Side-chain swaps in a minibinder against general stress protein CsbD

The target is the bacterial general stress protein CsbD.

Target sequence: MSNESKRAEGAAEELGGKIKKGIGQLIGNEQMEAEGAAKELKGEAKQEAAKAAERVKGAIEEATGAIKNRVGHLIDNEQMQAEGRARELKGEARQKANE

Starting binder sequence: DDRADEEEELLILLDQLLDALESRPKNSGGNGKPSDKDRRFLQQLRREIAKFIEIVAKGEVDIRDAIDFLRELKREVKS

Predicted starting complex, target first:
């Protein structure tokens, strides 16, 4: 399962938990409220874990891209320079998108 | 102990990569001295390698993917 799918699953779980918690609060059902709150927290944790995984993926993309770019400069390989820079930028964007 | 063997391979690949880059005539300046440009890129490279090692050491990425990356990079340098 991709991190995007895990993030979406977590968002759906969080929403479902908020709805259940809210209904429980409205009708005075403490068990329903507690179960909803637990589901909400589980959904939030899934989203944060997926975002953290994406930030790690972005960090290694950025680092390996930078390494490739610098090596490309040292050996005068223009394709390697361009591919490394593109990967570096992609990794940076991935990290920003998952803050 | 597969993890220890993989870590050893990673370090060997890094050493071989740096040695290959530093042994190239261009990087030594052809007269035994690297150019200012090559010195700056080598310094930048060492900093990026330190970041790379830190990320891999945390165990948050597949070390085999890191090894494959270095093997490919070494092939480009030696070709």
């Amino acid at each position: 399962m991709s991190n995007e799918s895990k993030r979406a699953e977590g968002a759906a779980e969080e929403l479902g938990g908020k709805i259940k918690k809210g209904i429980g609060q409205l009708i005075g059902n403490e068990q329903m409220e507690a179960e909803g709150a637990a589901k909400e927290l589980k959904g939030e944790a899934k989203q944060e874990a997926a975002k953290a995984a994406e930030r790690v993926k972005g960090a290694i993309e950025e680092a390996t891209g930078a390494i490739k770019n610098r090596v490309g400069h040292l050996i005068d390989n223009e394709q390697m320079q361009a591919e490394g820079r593109a990967r570096e930028l992609k990794g940076e964007a991935r990290q920003k998108a998952n803050e | 102990d597969d993890r220890a063997d993989e870590e050893e391979e990673l370090l060997i690949l890094l050493d071989q990569l740096l040695d290959a880059l530093e042994s190239r005539p261009k990087n030594s300046g052809g007269n035994g001295k690297p150019s200012d440009k090559d010195r700056r890129f080598l310094q930048q490279l060492r900093r990026e390698i330190a970041k790379f090692i830190e990320i891999v050491a945390k165990g948050e990425v597949d070390i085999r993917d890191a090894i494959d990356f270095l093997r490919e990079l070494k092939r480009e340098v030696k070709s």

Every structure and effect described here comes from computation, not measurement.

The first candidate, F52->L in binder helix 2, is expected to improve binding over the starting design. The leucine keeps the ring's contacts with target I60, T64 and I67 and adds A63, so a smaller, more flexible side chain may fit this largely nonpolar patch better. Elsewhere, binder V61 shifts from target I60 to V56 and K57, binder D65 gains a salt bridge to target R87, and binder F41 and E60 each lose a contact. This candidate becomes the reference, the design on which further swaps are made and judged.

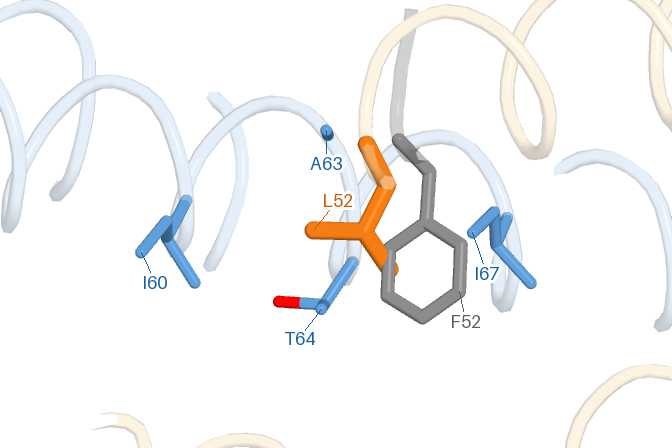
F52->L with target I60, A63, T64 and I67, the old side chain in gray, the new one in orange and target residues in blue. In every panel, a dashed line is a polar contact in that particular model; the text counts only contacts that most of the models share.

Predicted affinity after I49->V, also in helix 2, stands about level with that of the reference. Both side chains rest against target I67, so the extra carbon of isoleucine appears to add little. I49 stays.

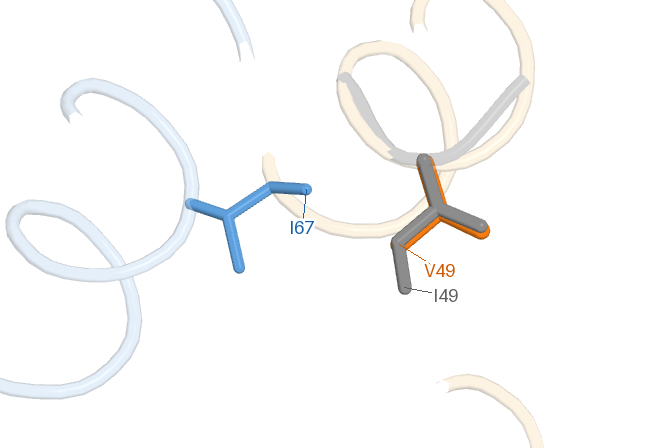
I49->V with target I67.

L21->K/F69->M is a probable severe impairment. In the reference, L21 in helix 1 meets target V71, and F69 in helix 3 lies against target T64, K68 and R87. The candidate has no reliably modelled pose. A charge beside valine and the loss of a broad aromatic face are both plausible causes, and neither swap is kept.

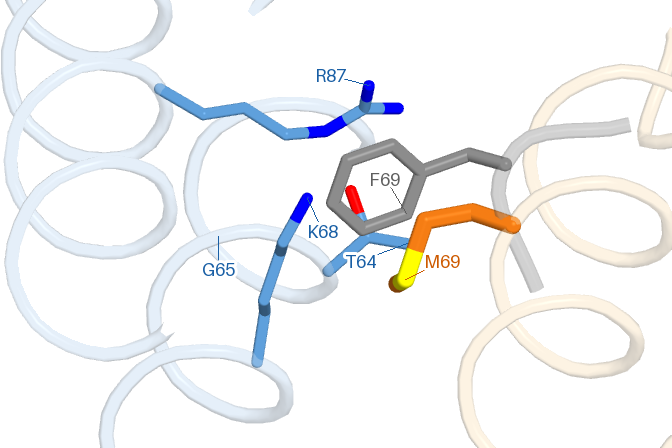
F69->M with target T64, G65, K68 and R87.

The L45->E/L70->E variant is predicted to engage the target far less strongly than the reference does. L45 in helix 2 sits against target I67, R70 and V71, while L70 in helix 3 only grazes I67. The variant cannot be placed with confidence. Burying carboxylates near nonpolar side chains is probably costly, though the two effects cannot be separated. Both leucines remain.

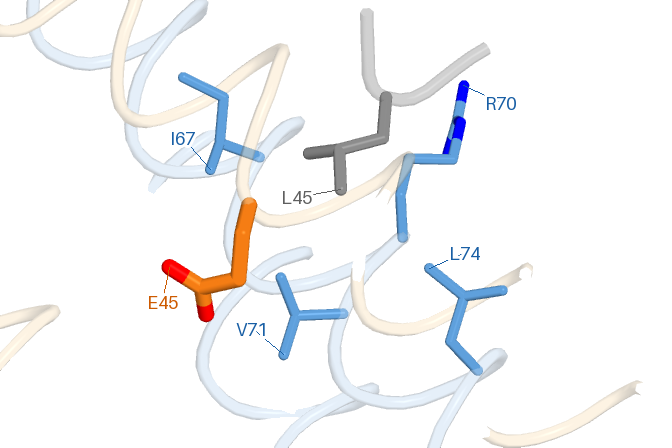
L45->E, laid onto the reference pose, with target I67, R70, V71 and L74.

Q44->N/L45->M, in helix 2, is classed by the prediction as strongly affinity-reducing. Q44 hydrogen-bonds to target R70 and lies along it, next to the L45 contacts. No dependable pose emerges for the candidate. Asparagine may be too short to reach the arginine, or methionine may fit less snugly than branched leucine. The pair is dropped.

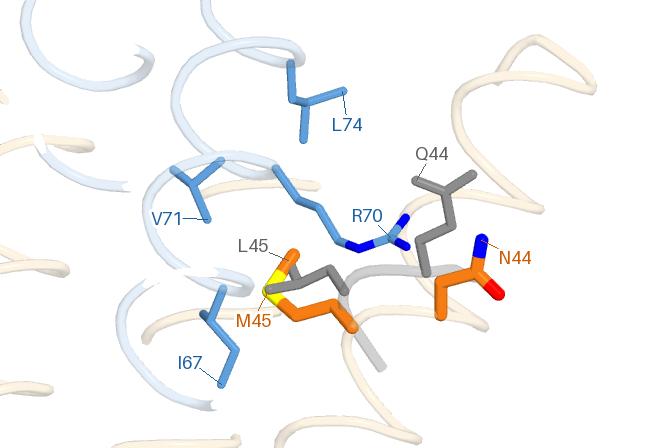
Q44->N/L45->M with target I67, R70, V71 and L74.

V77->A, near the end of helix 3, is expected to weaken binding. The valine only brushes target V71, and the alanine only brushes target I75. Such faint contacts do not explain the loss. V77 is retained.

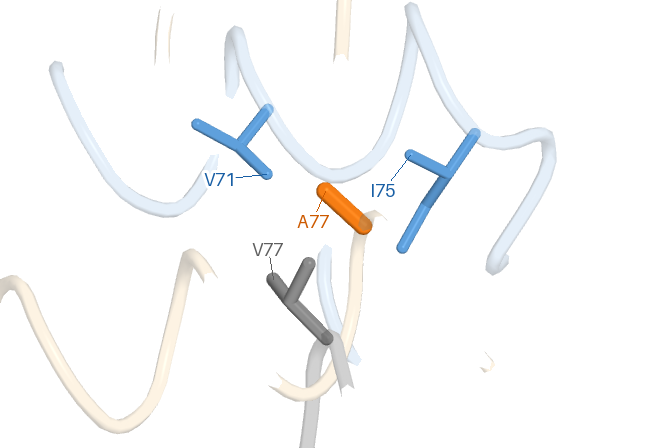
V77->A with target V71 and I75.

Computed affinity after E48->K, in helix 2, falls far below that of the reference. The glutamate rests on target A66, and with lysine the binder's position becomes uncertain. The charge reversal may bring repulsion from nearby target R70, although E48 has no modelled salt bridge to it. E48 stays.

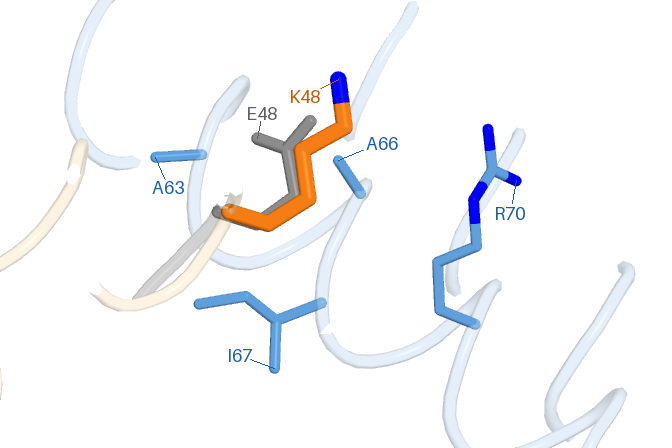
E48->K with target A63, A66, I67 and R70.

K26->R/E76->L is a probable impairment. Loop position 26 makes no lasting contact with either side chain. E76 in helix 3 forms a salt bridge with target K68, touches M80 and lies near the like-charged E83. Leucine keeps only the M80 contact, and the bridge from binder D65 to target R87 also disappears. The lost charge pairs may outweigh any relief from repulsion, but the swaps are not tested apart. Neither is adopted.

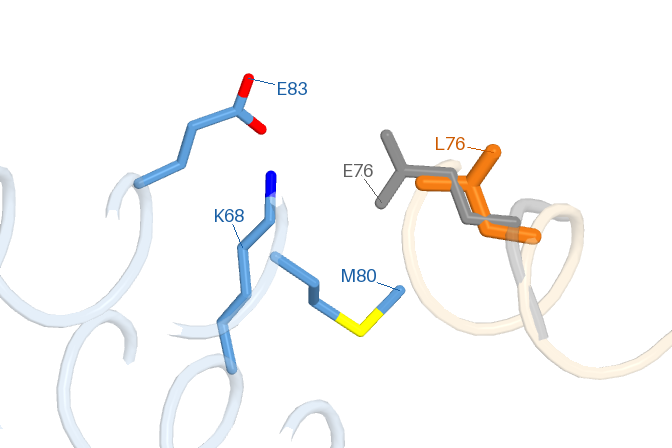
E76->L with target K68, M80 and E83.

The Q44->E/G59->N variant is predicted to engage the target more strongly than the reference does. At position 44, the hydrogen bond to target R70 becomes a salt bridge, with the side chain still lying along the arginine. In the loop after helix 2, asparagine settles against target V56, which glycine hardly reaches. Binder L73 also gains target I67, while binder V61 loses target K57. Either the charge pairing or the added loop contact could account for the gain, and both swaps enter the new reference.

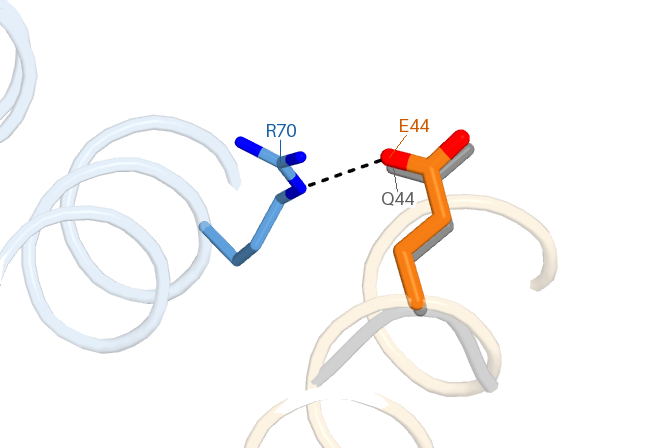
Q44->E with target R70.

K51->R, in helix 2, is classed as roughly affinity-neutral in the prediction. The lysine has no persistent partner, whereas the arginine forms a salt bridge with target E62. An exposed charge pair may gain little over interacting with water. The reference keeps K51.

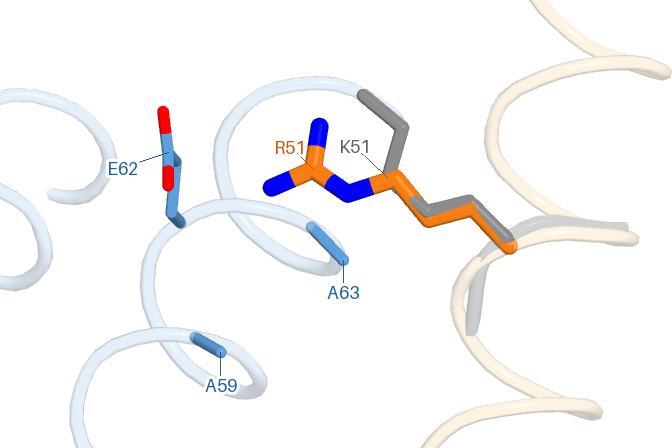
K51->R with target A59, E62 and A63.

E44->Q/N59->V is expected to weaken binding greatly. Glutamine returns the salt bridge with target R70 to a hydrogen bond, and valine touches target V56 just as asparagine does. The result fits a preference for an acid at position 44, but a branched valine could also strain the loop. E44 and N59 both stay.

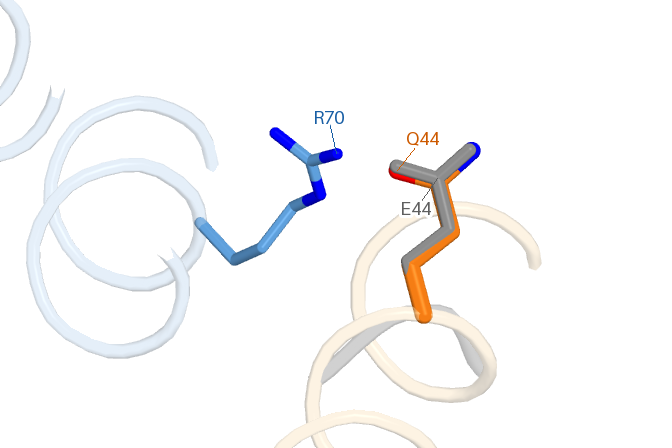
E44->Q with target R70.

Modelled affinity after A66->I, in helix 3, is about level with that of the reference. Alanine only skims target I60, T64 and R87, while isoleucine presses on I60. Binder L52 loses I60, binder V61 moves from target V56 to I60, and binder L21 and V77 gain target L74 and I75, respectively. The extra bulk seems to redistribute contacts without a net benefit, and it is not carried forward.

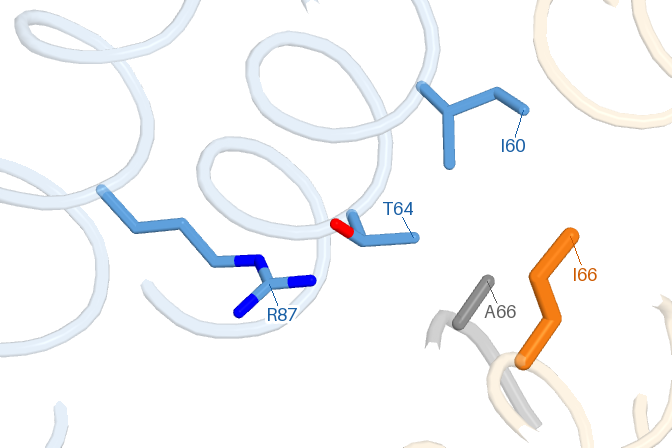
A66->I with target I60, T64 and R87.

L21->F/D65->T is a probable major impairment. L21 contacts target V71, and D65 in helix 3 bridges to target R87 while lying near the like-charged E61. The model finds no convincing arrangement for this candidate. The ring may crowd the site at V71, or the loss of the acid may matter more. Both swaps are discarded.

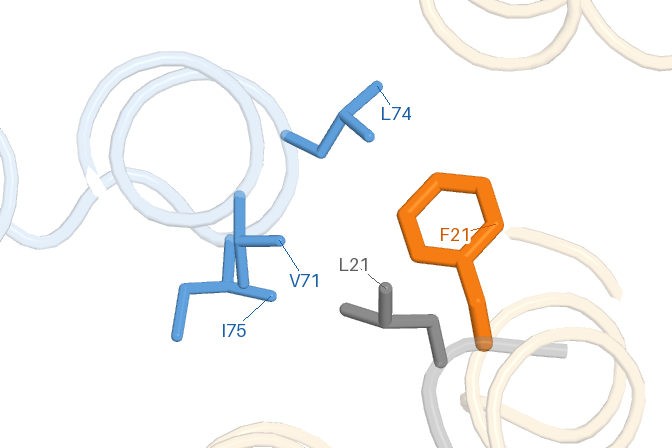
L21->F with target V71, L74 and I75.

The L52->V/L70->F variant is predicted to engage the target less strongly than the reference does. Valine keeps only target A63, giving up I60, T64 and I67, while phenylalanine at position 70 firms up marginal contacts with T64 and I67. Among other shifts, binder D65 loses its bridge to target R87 and binder L73 loses target I67. Valine is plausibly too short for this patch, though the new ring may share responsibility. The reference is unchanged.

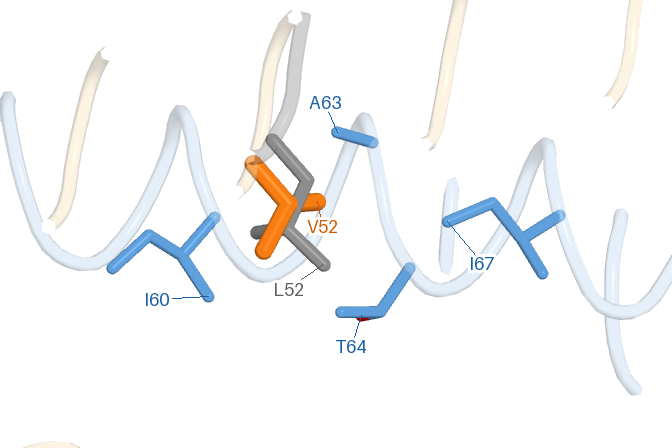
L52->V with target I60, A63, T64 and I67.

K37->T/L42->E, in helix 2, is classed as affinity-enhancing by the prediction. Position 37 has no regular contact before or after, and glutamate at 42 only grazes target L74, on which the leucine rests. These contacts do not explain the gain, and neither swap can be credited alone. The candidate becomes the reference.

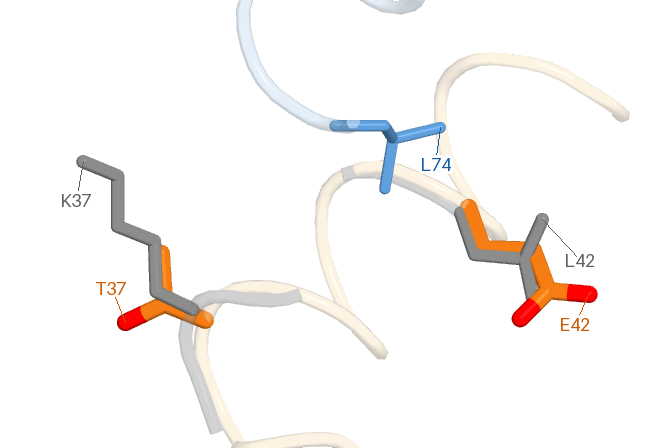
K37->T/L42->E with target L74.

V56->N/L73->A is expected to weaken binding sharply. Binder V56 in helix 2 scarcely meets target I60, but L73 in helix 3 spans target I67, K68, V71 and M80. The candidate yields no trustworthy pose. Alanine probably leaves a cavity, and a polar residue at 56 may also disturb the binder's own packing. Neither swap is kept.

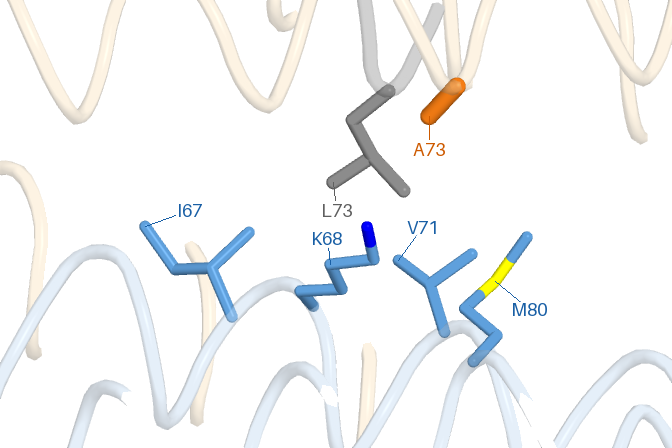
L73->A, laid onto the reference pose, with target I67, K68, V71 and M80.

Predicted affinity after L17->K/L70->Y lies far below that of the reference. L17 in helix 1 lightly touches target I67, and L70 now rests on target T64. How this candidate would sit on the target is unresolved. A charge or a bulky polar ring could upset the packing between the binder's helices, and both leucines are retained.

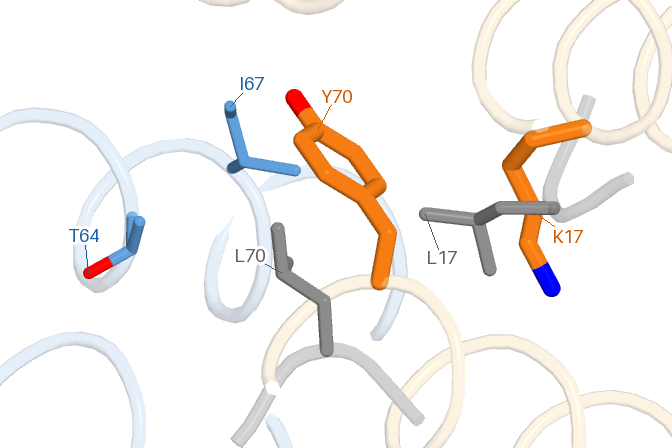
L17->K/L70->Y with target T64 and I67.

The best design overall carries K37->T/L42->E/Q44->E/F52->L/G59->N. Its interface is modelled with confidence, and it is predicted to bind far better than the starting design.

Final binder sequence: DDRADEEEELLILLDQLLDALESRPKNSGGNGKPSDTDRRFEQELRREIAKLIEIVAKNEVDIRDAIDFLRELKREVKS

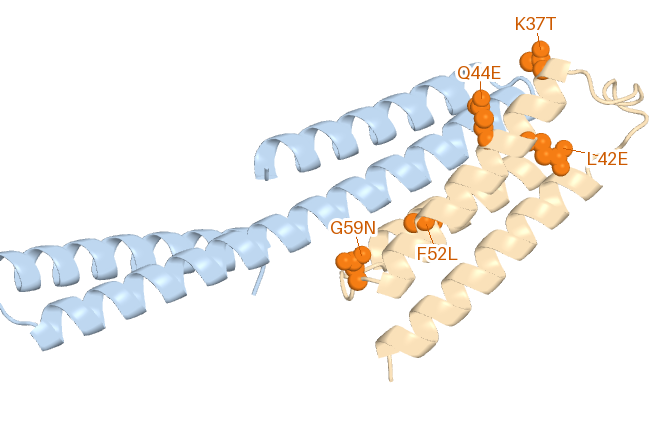
The final complex, with the target in pale blue, the binder in pale orange and side chains that differ from the start as orange spheres.

The predictions favor a binder that covers the target's helical stripe of I60, T64, I67, V71 and L74 with well-fitted nonpolar side chains. The clearest preference is leucine over phenylalanine at binder position 52, while isoleucine and valine serve about equally at 49. Binder L21, F41, L45, I55, F69, L70 and L73 complete this surface. F41 and I55 are untested, and the evidence for keeping the others comes from paired swaps.

Around the stripe, the predictions favor binder acids facing target bases, namely E44 with R70, D65 with R87 and E76 with K68, along with N59 against target V56. These preferences also rest on paired swaps. Lysine at binder position 48 and alanine at 77 are each disfavored on their own. Charges within the nonpolar core and shortened side chains at 52 or 73 also appear best avoided. An added contact, as with arginine at 51 or isoleucine at 66, does not by itself raise predicted affinity.